User: The target is a Trm112 family protein from Myxococcia.
Target sequence: MALEPFLLDLLVCPETRLPLRVADDVLVQRMNAAIDKEKLKDRRGQTLAPKLQTALVRADGVVAYPVWDDVPRLLVDAGILLEQLS
Starting minibinder: SNKAELARFVRDNIEKLGGKYKIDMVAKGNTVTLTATGTTPEQLKKDVEQFVKDNGLPKGISMTTEIEDGVLVVKFFDKDGILVTLEFIAV

The two are predicted to dock like this:
């Protein structure tokens, strides 16, 4: 992700303003496996098509935001409810 | 340390605006693009300028604000150049 490191503190949830952290590799792999099966949707209801580069996970573990092309998509409707991976 | 103070300053500014408006953001490199719902670029400029009046800029940091083609552009910089640019889109 091509954000200047000192700006990482700006990465907060657009809905709750809770901090976001970079998803670990295991979580990204689980999300991308669900994407391959067309089983992962954002809060807009759109099925995610391209595999994620990574994701930003909210501190409470409820929602993640996708990162594609080094750009985090910090829009409420782009949020991915992680309960889908249960 | 100047960068760390600036990052916290910018975050606090965005949080204050988030209490007044819905803020969505996209960030890449040293540019943050913010979409603020329920306001205008002129009102956002006033809000940012008031935040600076209330809190002061971090030491060694300067700020410019300009509205270009309906977008509020806020640049924070030091003697060596631009550290972060905020682009506010008002809707």
């Amino acid at each position: 992700m091509a954000l200047e490191p000192f700006l990482l503190d700006l990465l907060v949830c657009p809905e709750t303003r809770l901090p976001l952290r970079v998803a670990d590799d295991v979580l990204v792999q689980r999300m991308n496996a669900a994407i391959d099966k067309e089983k992962l949707k954002d809060r807009r209801g759109q099925t995610l098509a391209p595999k994620l580069q990574t994701a930003l996970v909210r501190a409470d573990g409820v929602v993640a935001y996708p990162v594609w092309d080094d750009v985090p998509r910090l829009l409420v409707d782009a949020g991915i409810l992680l309960e889908q991976l249960s | 340390s100047n960068k760390a103070e600036l990052a916290r300053f910018v975050r606090d500014n965005i949080e204050k605006l988030g209490g007044k408006y819905k803020i969505d953001m996209v960030a890449k490199g040293n540019t943050v693009t913010l979409t603020a719902t329920g306001t205008t670029p002129e009102q956002l400029k006033k809000d940012v300028e008031q935040f600076v009046k209330d809190n002061g800029l971090p030491k060694g940091i300067s700020m410019t604000t300009e509205i270009e083609d309906g977008v509020l552009v806020v640049k924070f910089f030091d003697k060596d150049g631009i550290l972060v640019t905020l682009e506010f889109i008002a809707v």

Expert: All structures and binding changes discussed here are computed predictions, not measurements.

User: Binder V10, in the first helix, rests on target L10, and loop residue G29 makes backbone hydrogen bonds with target A2 and E4. Which way, if any, does V10->I/G29->N move binding?

Expert: Predicted binding stays about level, so the starting design stands. I10 still meets target L10, while N29 loses the hydrogen bonds and only grazes target L3 and L7. Binder R11 and M25 reach target V12, and R11 hydrogen-bonds to the target's D9 backbone, so gains may offset losses.

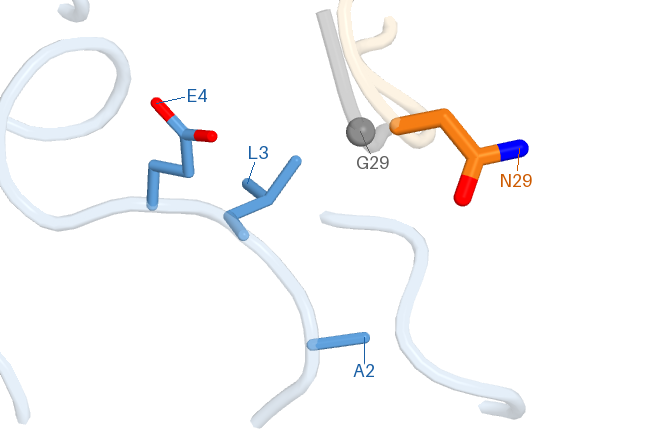
G29->N near target A2, L3 and E4, with the old side chain gray, the new one orange and target residues blue. Only one of the repeated predictions is pictured each time, with dashes for its possible hydrogen bonds; the text follows the consensus of the predictions, so the two can differ.

User: Would you keep or drop V10->F, at that same contact with target L10?

Expert: Drop it; predicted binding suffers, and the mutant has no reliable placement on the target. Since isoleucine was tolerated in the previous pair, an aromatic ring is probably too bulky here.

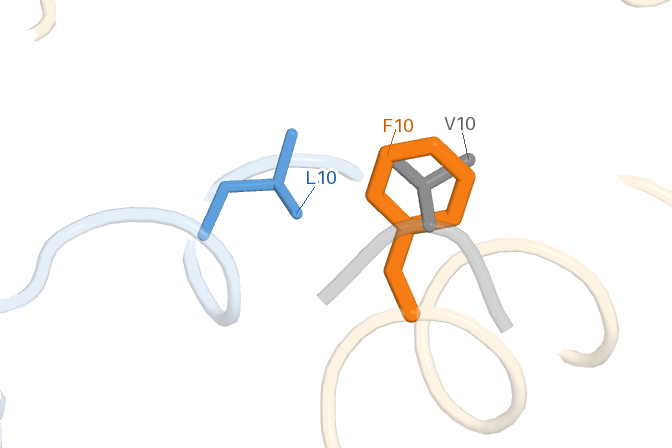
V10->F laid onto the earlier design's pose, beside target L10.

User: Binder I23, on the first strand, only brushes target P14. Could you check whether I23->R gives the target a stronger partner?

Expert: No, a weaker one is predicted, with an uncertain pose. So faint a contact hardly explains that; the isoleucine may instead support the binder's own fold.

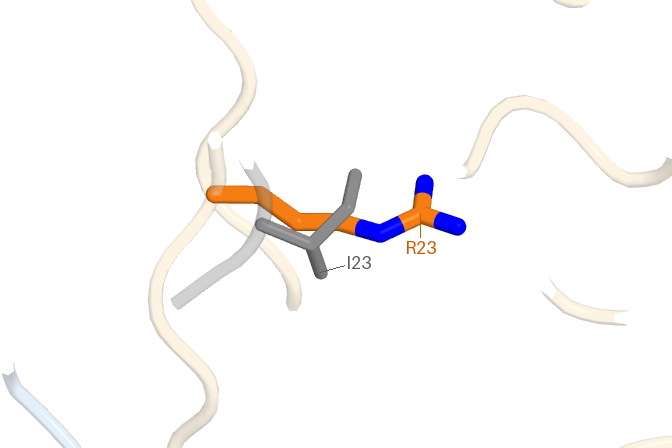
I23->R, with no target residue close enough to be drawn.

User: Binder G18, in the first helix, lies just within reach of target R17. Would G18->D be preferred over the best design so far?

Expert: No, the starting design is expected to bind better, and the mutant finds no clear binding mode. Aspartate could in principle pair with arginine, but shedding water from its charge may cost more than the pairing returns.

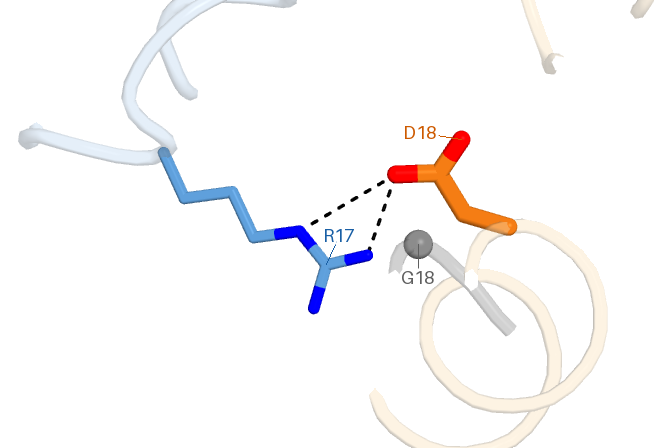
G18->D beside target R17.

User: Binder M25, on the first strand, meets target L74 through both packing and backbone hydrogen bonding. In what direction does M25->E take binding?

Expert: Downward, by prediction, with no dependable pose. Glutamate retains the backbone groups, so the likely trouble is a charge placed against a hydrophobic surface.

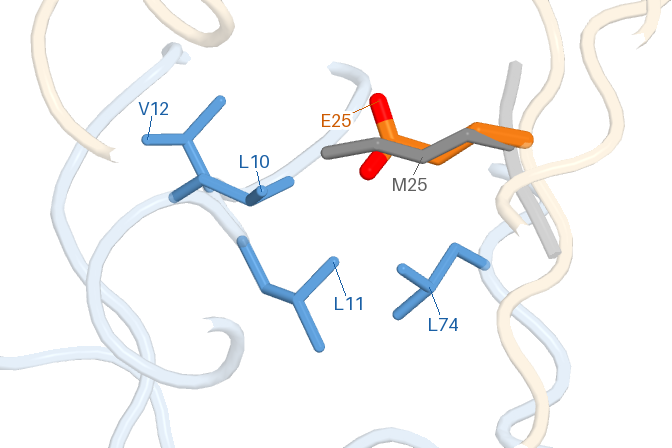
M25->E among target L10, L11, V12 and L74.

User: Binder D24, on that strand, leans on target L75, and G29 has its backbone bonds to target A2 and E4. Keep or drop D24->W/G29->F?

Expert: Drop it; modelled binding falls and the arrangement of the complex is unclear. Either large ring could crowd the interface, and this pair cannot separate their effects.

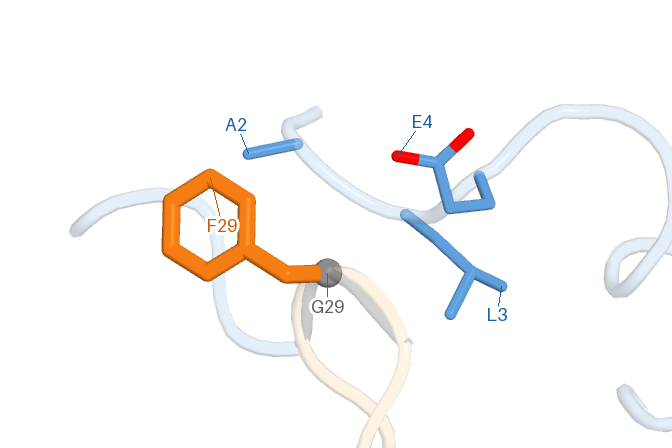
G29->F laid onto the earlier design's pose, near target A2, L3 and E4.

User: Binder E15, in the first helix, lies against target R17. Does E15->K make a stronger partner?

Expert: Yes, a stronger one in the prediction, and it becomes the best design so far. K15 touches target V12 as well as R17. Binder R11 gains target L10 and V12, and M25 gains V12, though G29 loses its bond to target E4. Putting lysine beside arginine looks unpromising by charge, but its longer hydrocarbon stem may cover this patch better.

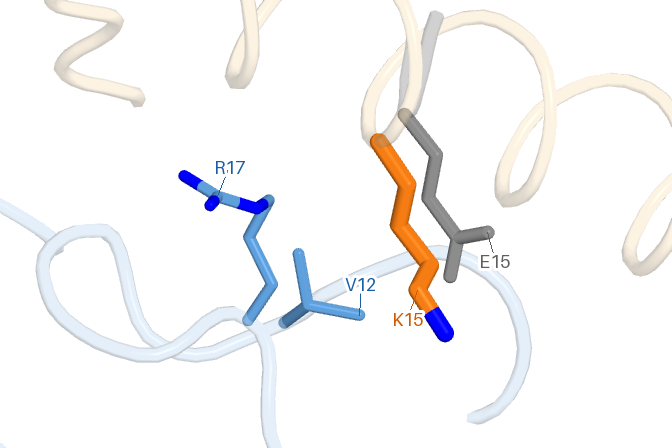
E15->K beside target V12 and R17.

User: Binder A7, in the same helix, sits against target F6. Is A7->F preferred over the design carrying K15?

Expert: No, that design is predicted to bind far better, and the mutant cannot be placed with confidence. The helix probably runs too close to the target here to admit a ring.

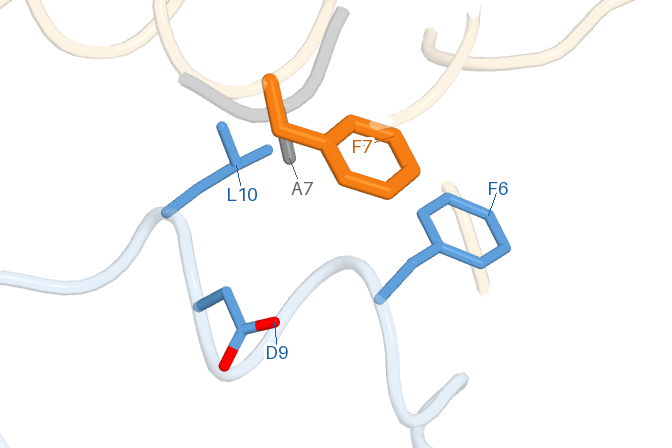
A7->F near target F6, D9 and L10.

User: Binder A7 touches target F6, and G18 now hydrogen-bonds through its backbone to target R17. Where does A7->M/G18->Y send binding?

Expert: Sharply downward in the model, with no settled pose. Crowding at position 7 would fit the phenylalanine result, but the tyrosine could also contribute.

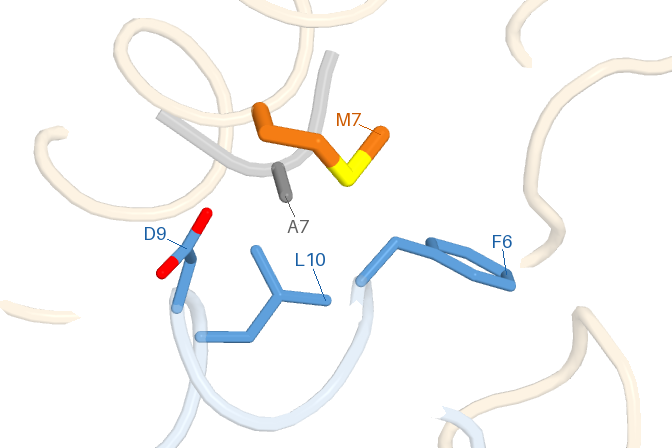
A7->M near target F6, D9 and L10.

User: Binder R11, in the first helix, covers target L10 and V12, while A27, on the first strand, contacts target L11 and P72. Would you keep R11->W/A27->K?

Expert: Drop it; predicted binding suffers badly and no convincing complex emerges. Lysine would bring charge into a hydrophobic patch, and rigid tryptophan may fit less well than flexible arginine. Neither change is isolated.

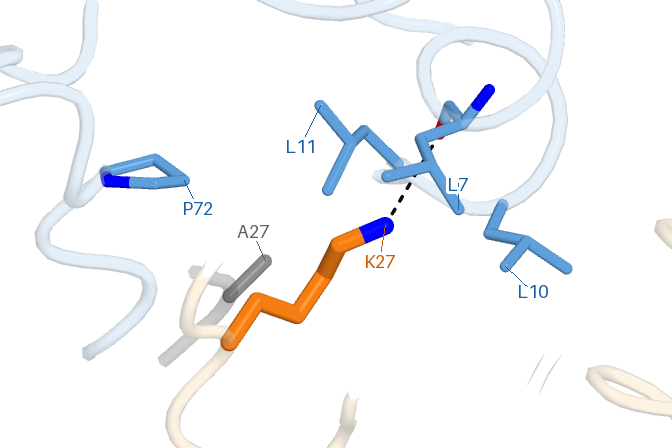
A27->K among target L7, L10, L11 and P72.

User: Binder V26 skims target V71, P72 and L75, next to A27 on target L11 and P72. Does V26->L/A27->K offer a stronger partner?

Expert: No, a much weaker one is expected, again without a trustworthy pose. K27 is common to this mutant and the previous one, which points toward a buried charge without clearing the accompanying changes.

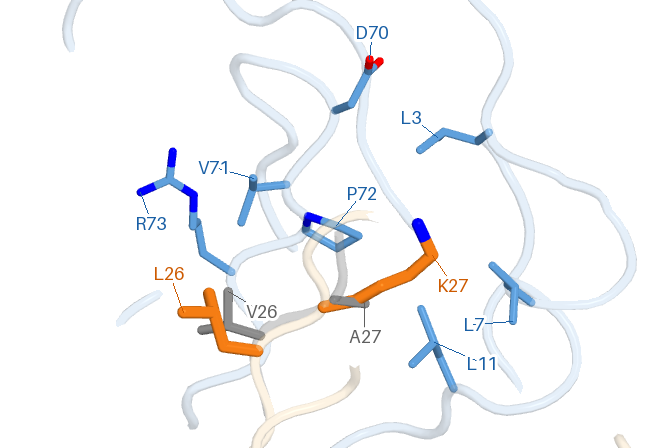
V26->L/A27->K near target L7, L11, V71 and P72.

User: Binder G18 has its backbone bond to target R17, and E49, in the second helix, has no lasting target contact. Would G18->L/E49->K be preferred?

Expert: Yes, it is predicted to bind far better, so both changes join K15 in the best design so far. L18 packs against target P14 and R17. Binder K15 adds a backbone hydrogen bond to target R17, M25 shifts from target V12 to P14, and A27 pairs its backbone with target P72.

Leucine plausibly supplies a nonpolar surface that glycine lacks and steadies the helix. K49 still makes no steady contact, but it could act through charge or folding, so the credit cannot be divided.

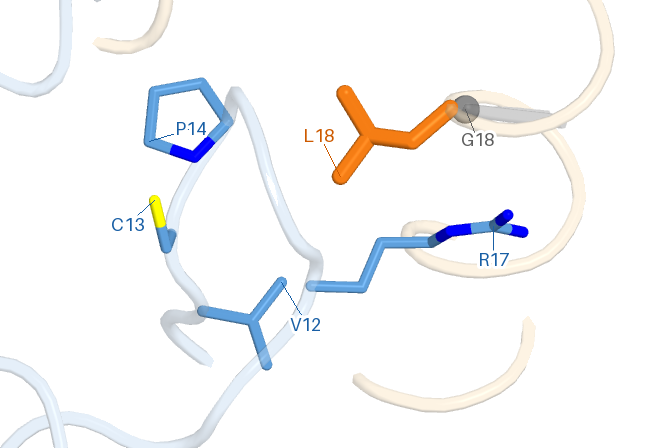
G18->L beside target V12, C13, P14 and R17.

User: With binder L18 resting on target P14 and R17, which way does L18->E move binding?

Expert: Steeply downward, according to the prediction, and the pose becomes uncertain. K49 is still present, so leucine itself seems to matter. Together with the aspartate result, this suggests the site favors nonpolar packing over an acid, despite the nearby arginine.

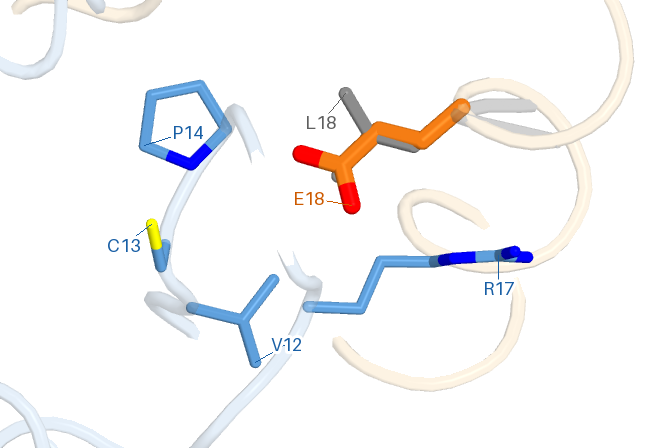
L18->E laid onto the earlier design's pose, near target P14 and R17.

User: Binder V26 only lightly touches target V71, P72 and L75. Keep or drop V26->I?

Expert: Either way; predicted binding hardly shifts, and valine stays. I26 grazes the same residues, so the extra carbon apparently finds little to pack against.

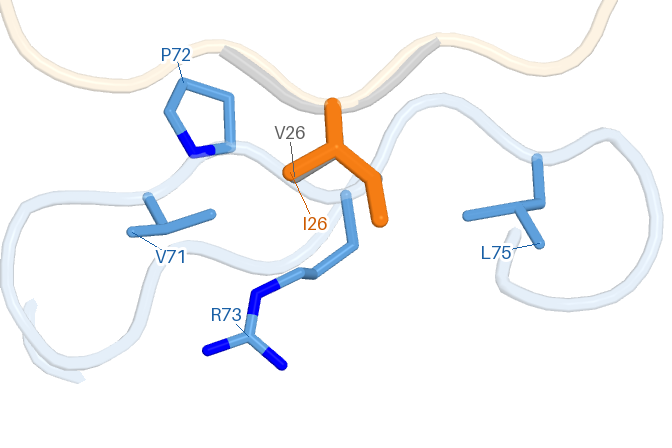
V26->I near target V71, P72, R73 and L75.

User: In the binder's first helix, I14 brushes target L10 and V12, while K15 lies on target V12 and R17 and hydrogen-bonds to the latter. Could you check whether I14->R/K15->L is a stronger partner?

Expert: No, it is modelled as far weaker, with no clear placement. Arginine may disrupt hydrophobic packing at 14, or leucine may lack lysine's reach and charge at 15; the pair leaves this open.

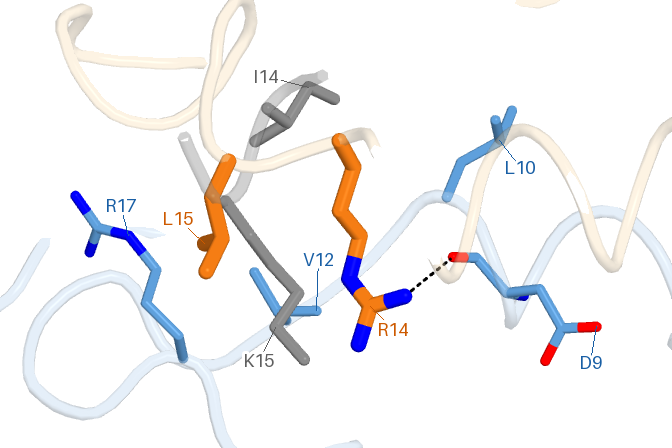
I14->R/K15->L near target D9, L10, V12 and R17.

User: Binder A27 now contacts target L7, L11 and P72, with a backbone bond to P72. Is A27->M preferred over the best design so far?

Expert: Yes, its predicted binding is better, and M27 is carried forward. It retains those contacts and reaches target L8. Binder N30 picks up target L7 and V84 moves from target F6 to L10, while binder L6 and V32 lose target F6 and L11, respectively. A flexible, uncharged side chain probably fills room that alanine leaves among the leucines.

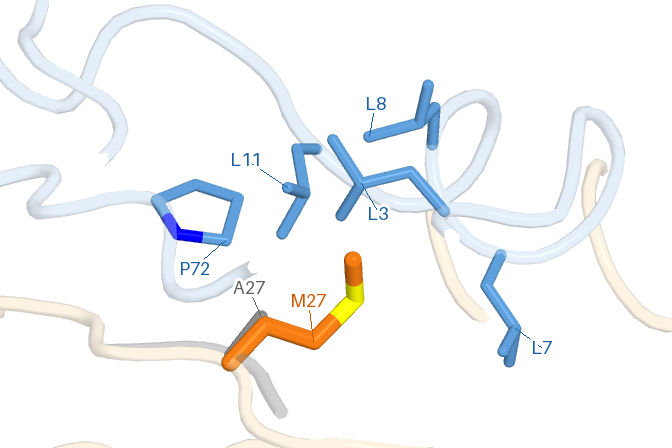
A27->M among target L3, L7, L8, L11 and P72.

User: Binder D24 rests against target L75. In what direction does D24->I move binding?

Expert: Strongly downward in the prediction, leaving no reliable pose. The original contact doesn't explain this, since isoleucine would seem to suit a leucine neighbor. Aspartate's small size or polarity may matter, which would also fit the earlier pair containing W24.

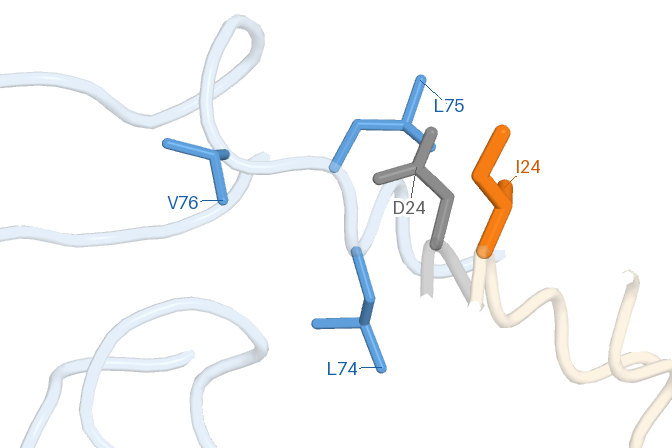
D24->I near target L74, L75 and V76.

User: Binder M27 sits among target L7, L8, L11 and P72, and V84, on the fifth strand, touches target L10. Would you keep or drop M27->I/V84->P?

Expert: Drop it; computed binding falls a long way, and the binder's position is unresolved. Branched isoleucine may fit less well than methionine, while proline removes a backbone hydrogen-bond donor and could distort its strand. Either might account for the loss.

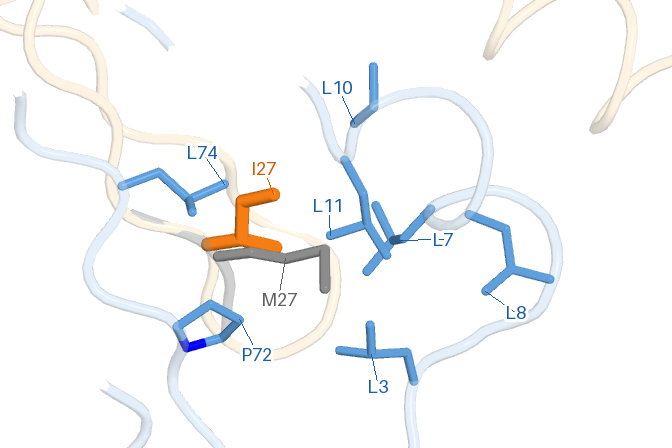
M27->I among target L7, L8, L11 and P72.

User: Binder M27 has those same contacts plus its backbone bond to target P72, and G29 skims target M1 and L7. Does M27->H/G29->A give the target a stronger partner?

Expert: No, a much weaker one is predicted. H27 still touches target L7, L11 and P72, but loses L8 and the backbone bond, and A29 grazes only L7. Binder N30 and V84 also let go of target L7 and L10. A rigid, polar ring probably suits this patch poorly, though alanine may also constrain the loop.

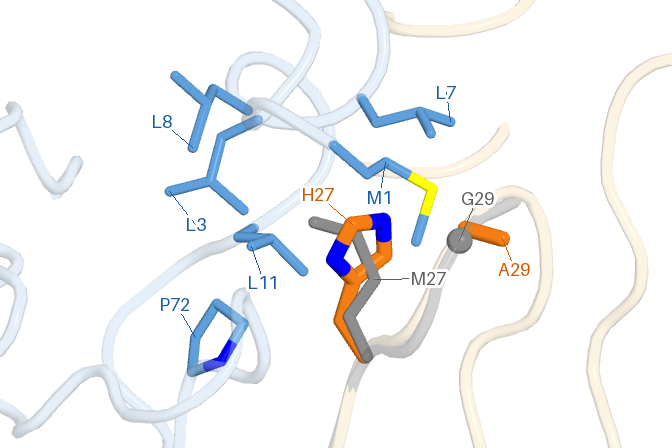
M27->H/G29->A near target M1, L7, L8, L11 and P72.

User: Which design is best overall?

Expert: The one carrying E15->K/G18->L/A27->M/E49->K. It is predicted to bind far better than the start, with a confidently modelled interface.
Final sequence: SNKAELARFVRDNIKKLLGKYKIDMVMKGNTVTLTATGTTPEQLKKDVKQFVKDNGLPKGISMTTEIEDGVLVVKFFDKDGILVTLEFIAV

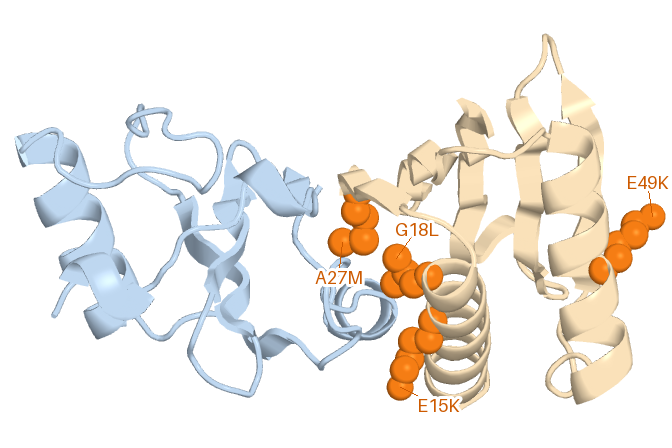
The whole final complex, with the target pale blue, the binder pale orange and side chains that differ from the start as orange spheres.

User: What does this target want from a binder?

Expert: The predictions favor a strand held by backbone hydrogen bonds, from binder M25 to target L74 and from binder M27 to target P72, with nonpolar side chains packed alongside. Methionine suits both positions: M25 covers target P14 and L74, and M27 reaches target L7, L8, L11 and P72. Nearby, binder D24 on target L75 is best left as aspartate, K28 meets target V71, and position 26 takes valine or isoleucine.

Along the first helix, they favor a small residue at binder position 7 near target F6, a modest aliphatic one at 10 against target L10, lysine at 15 over target V12 and R17, and leucine at 18 on target P14 and R17. Binder K3, R11, N30 and V84 add contacts along the target's stretch from F6 to V12, while the role of binder K49 remains unknown.

The predictions disfavor phenylalanine at binder positions 7 and 10, acids at 18 and 25, arginine at 23 and isoleucine at 24. Lysine, histidine and isoleucine at 27 and proline at 84 also look unfavorable, though that evidence comes only from paired changes.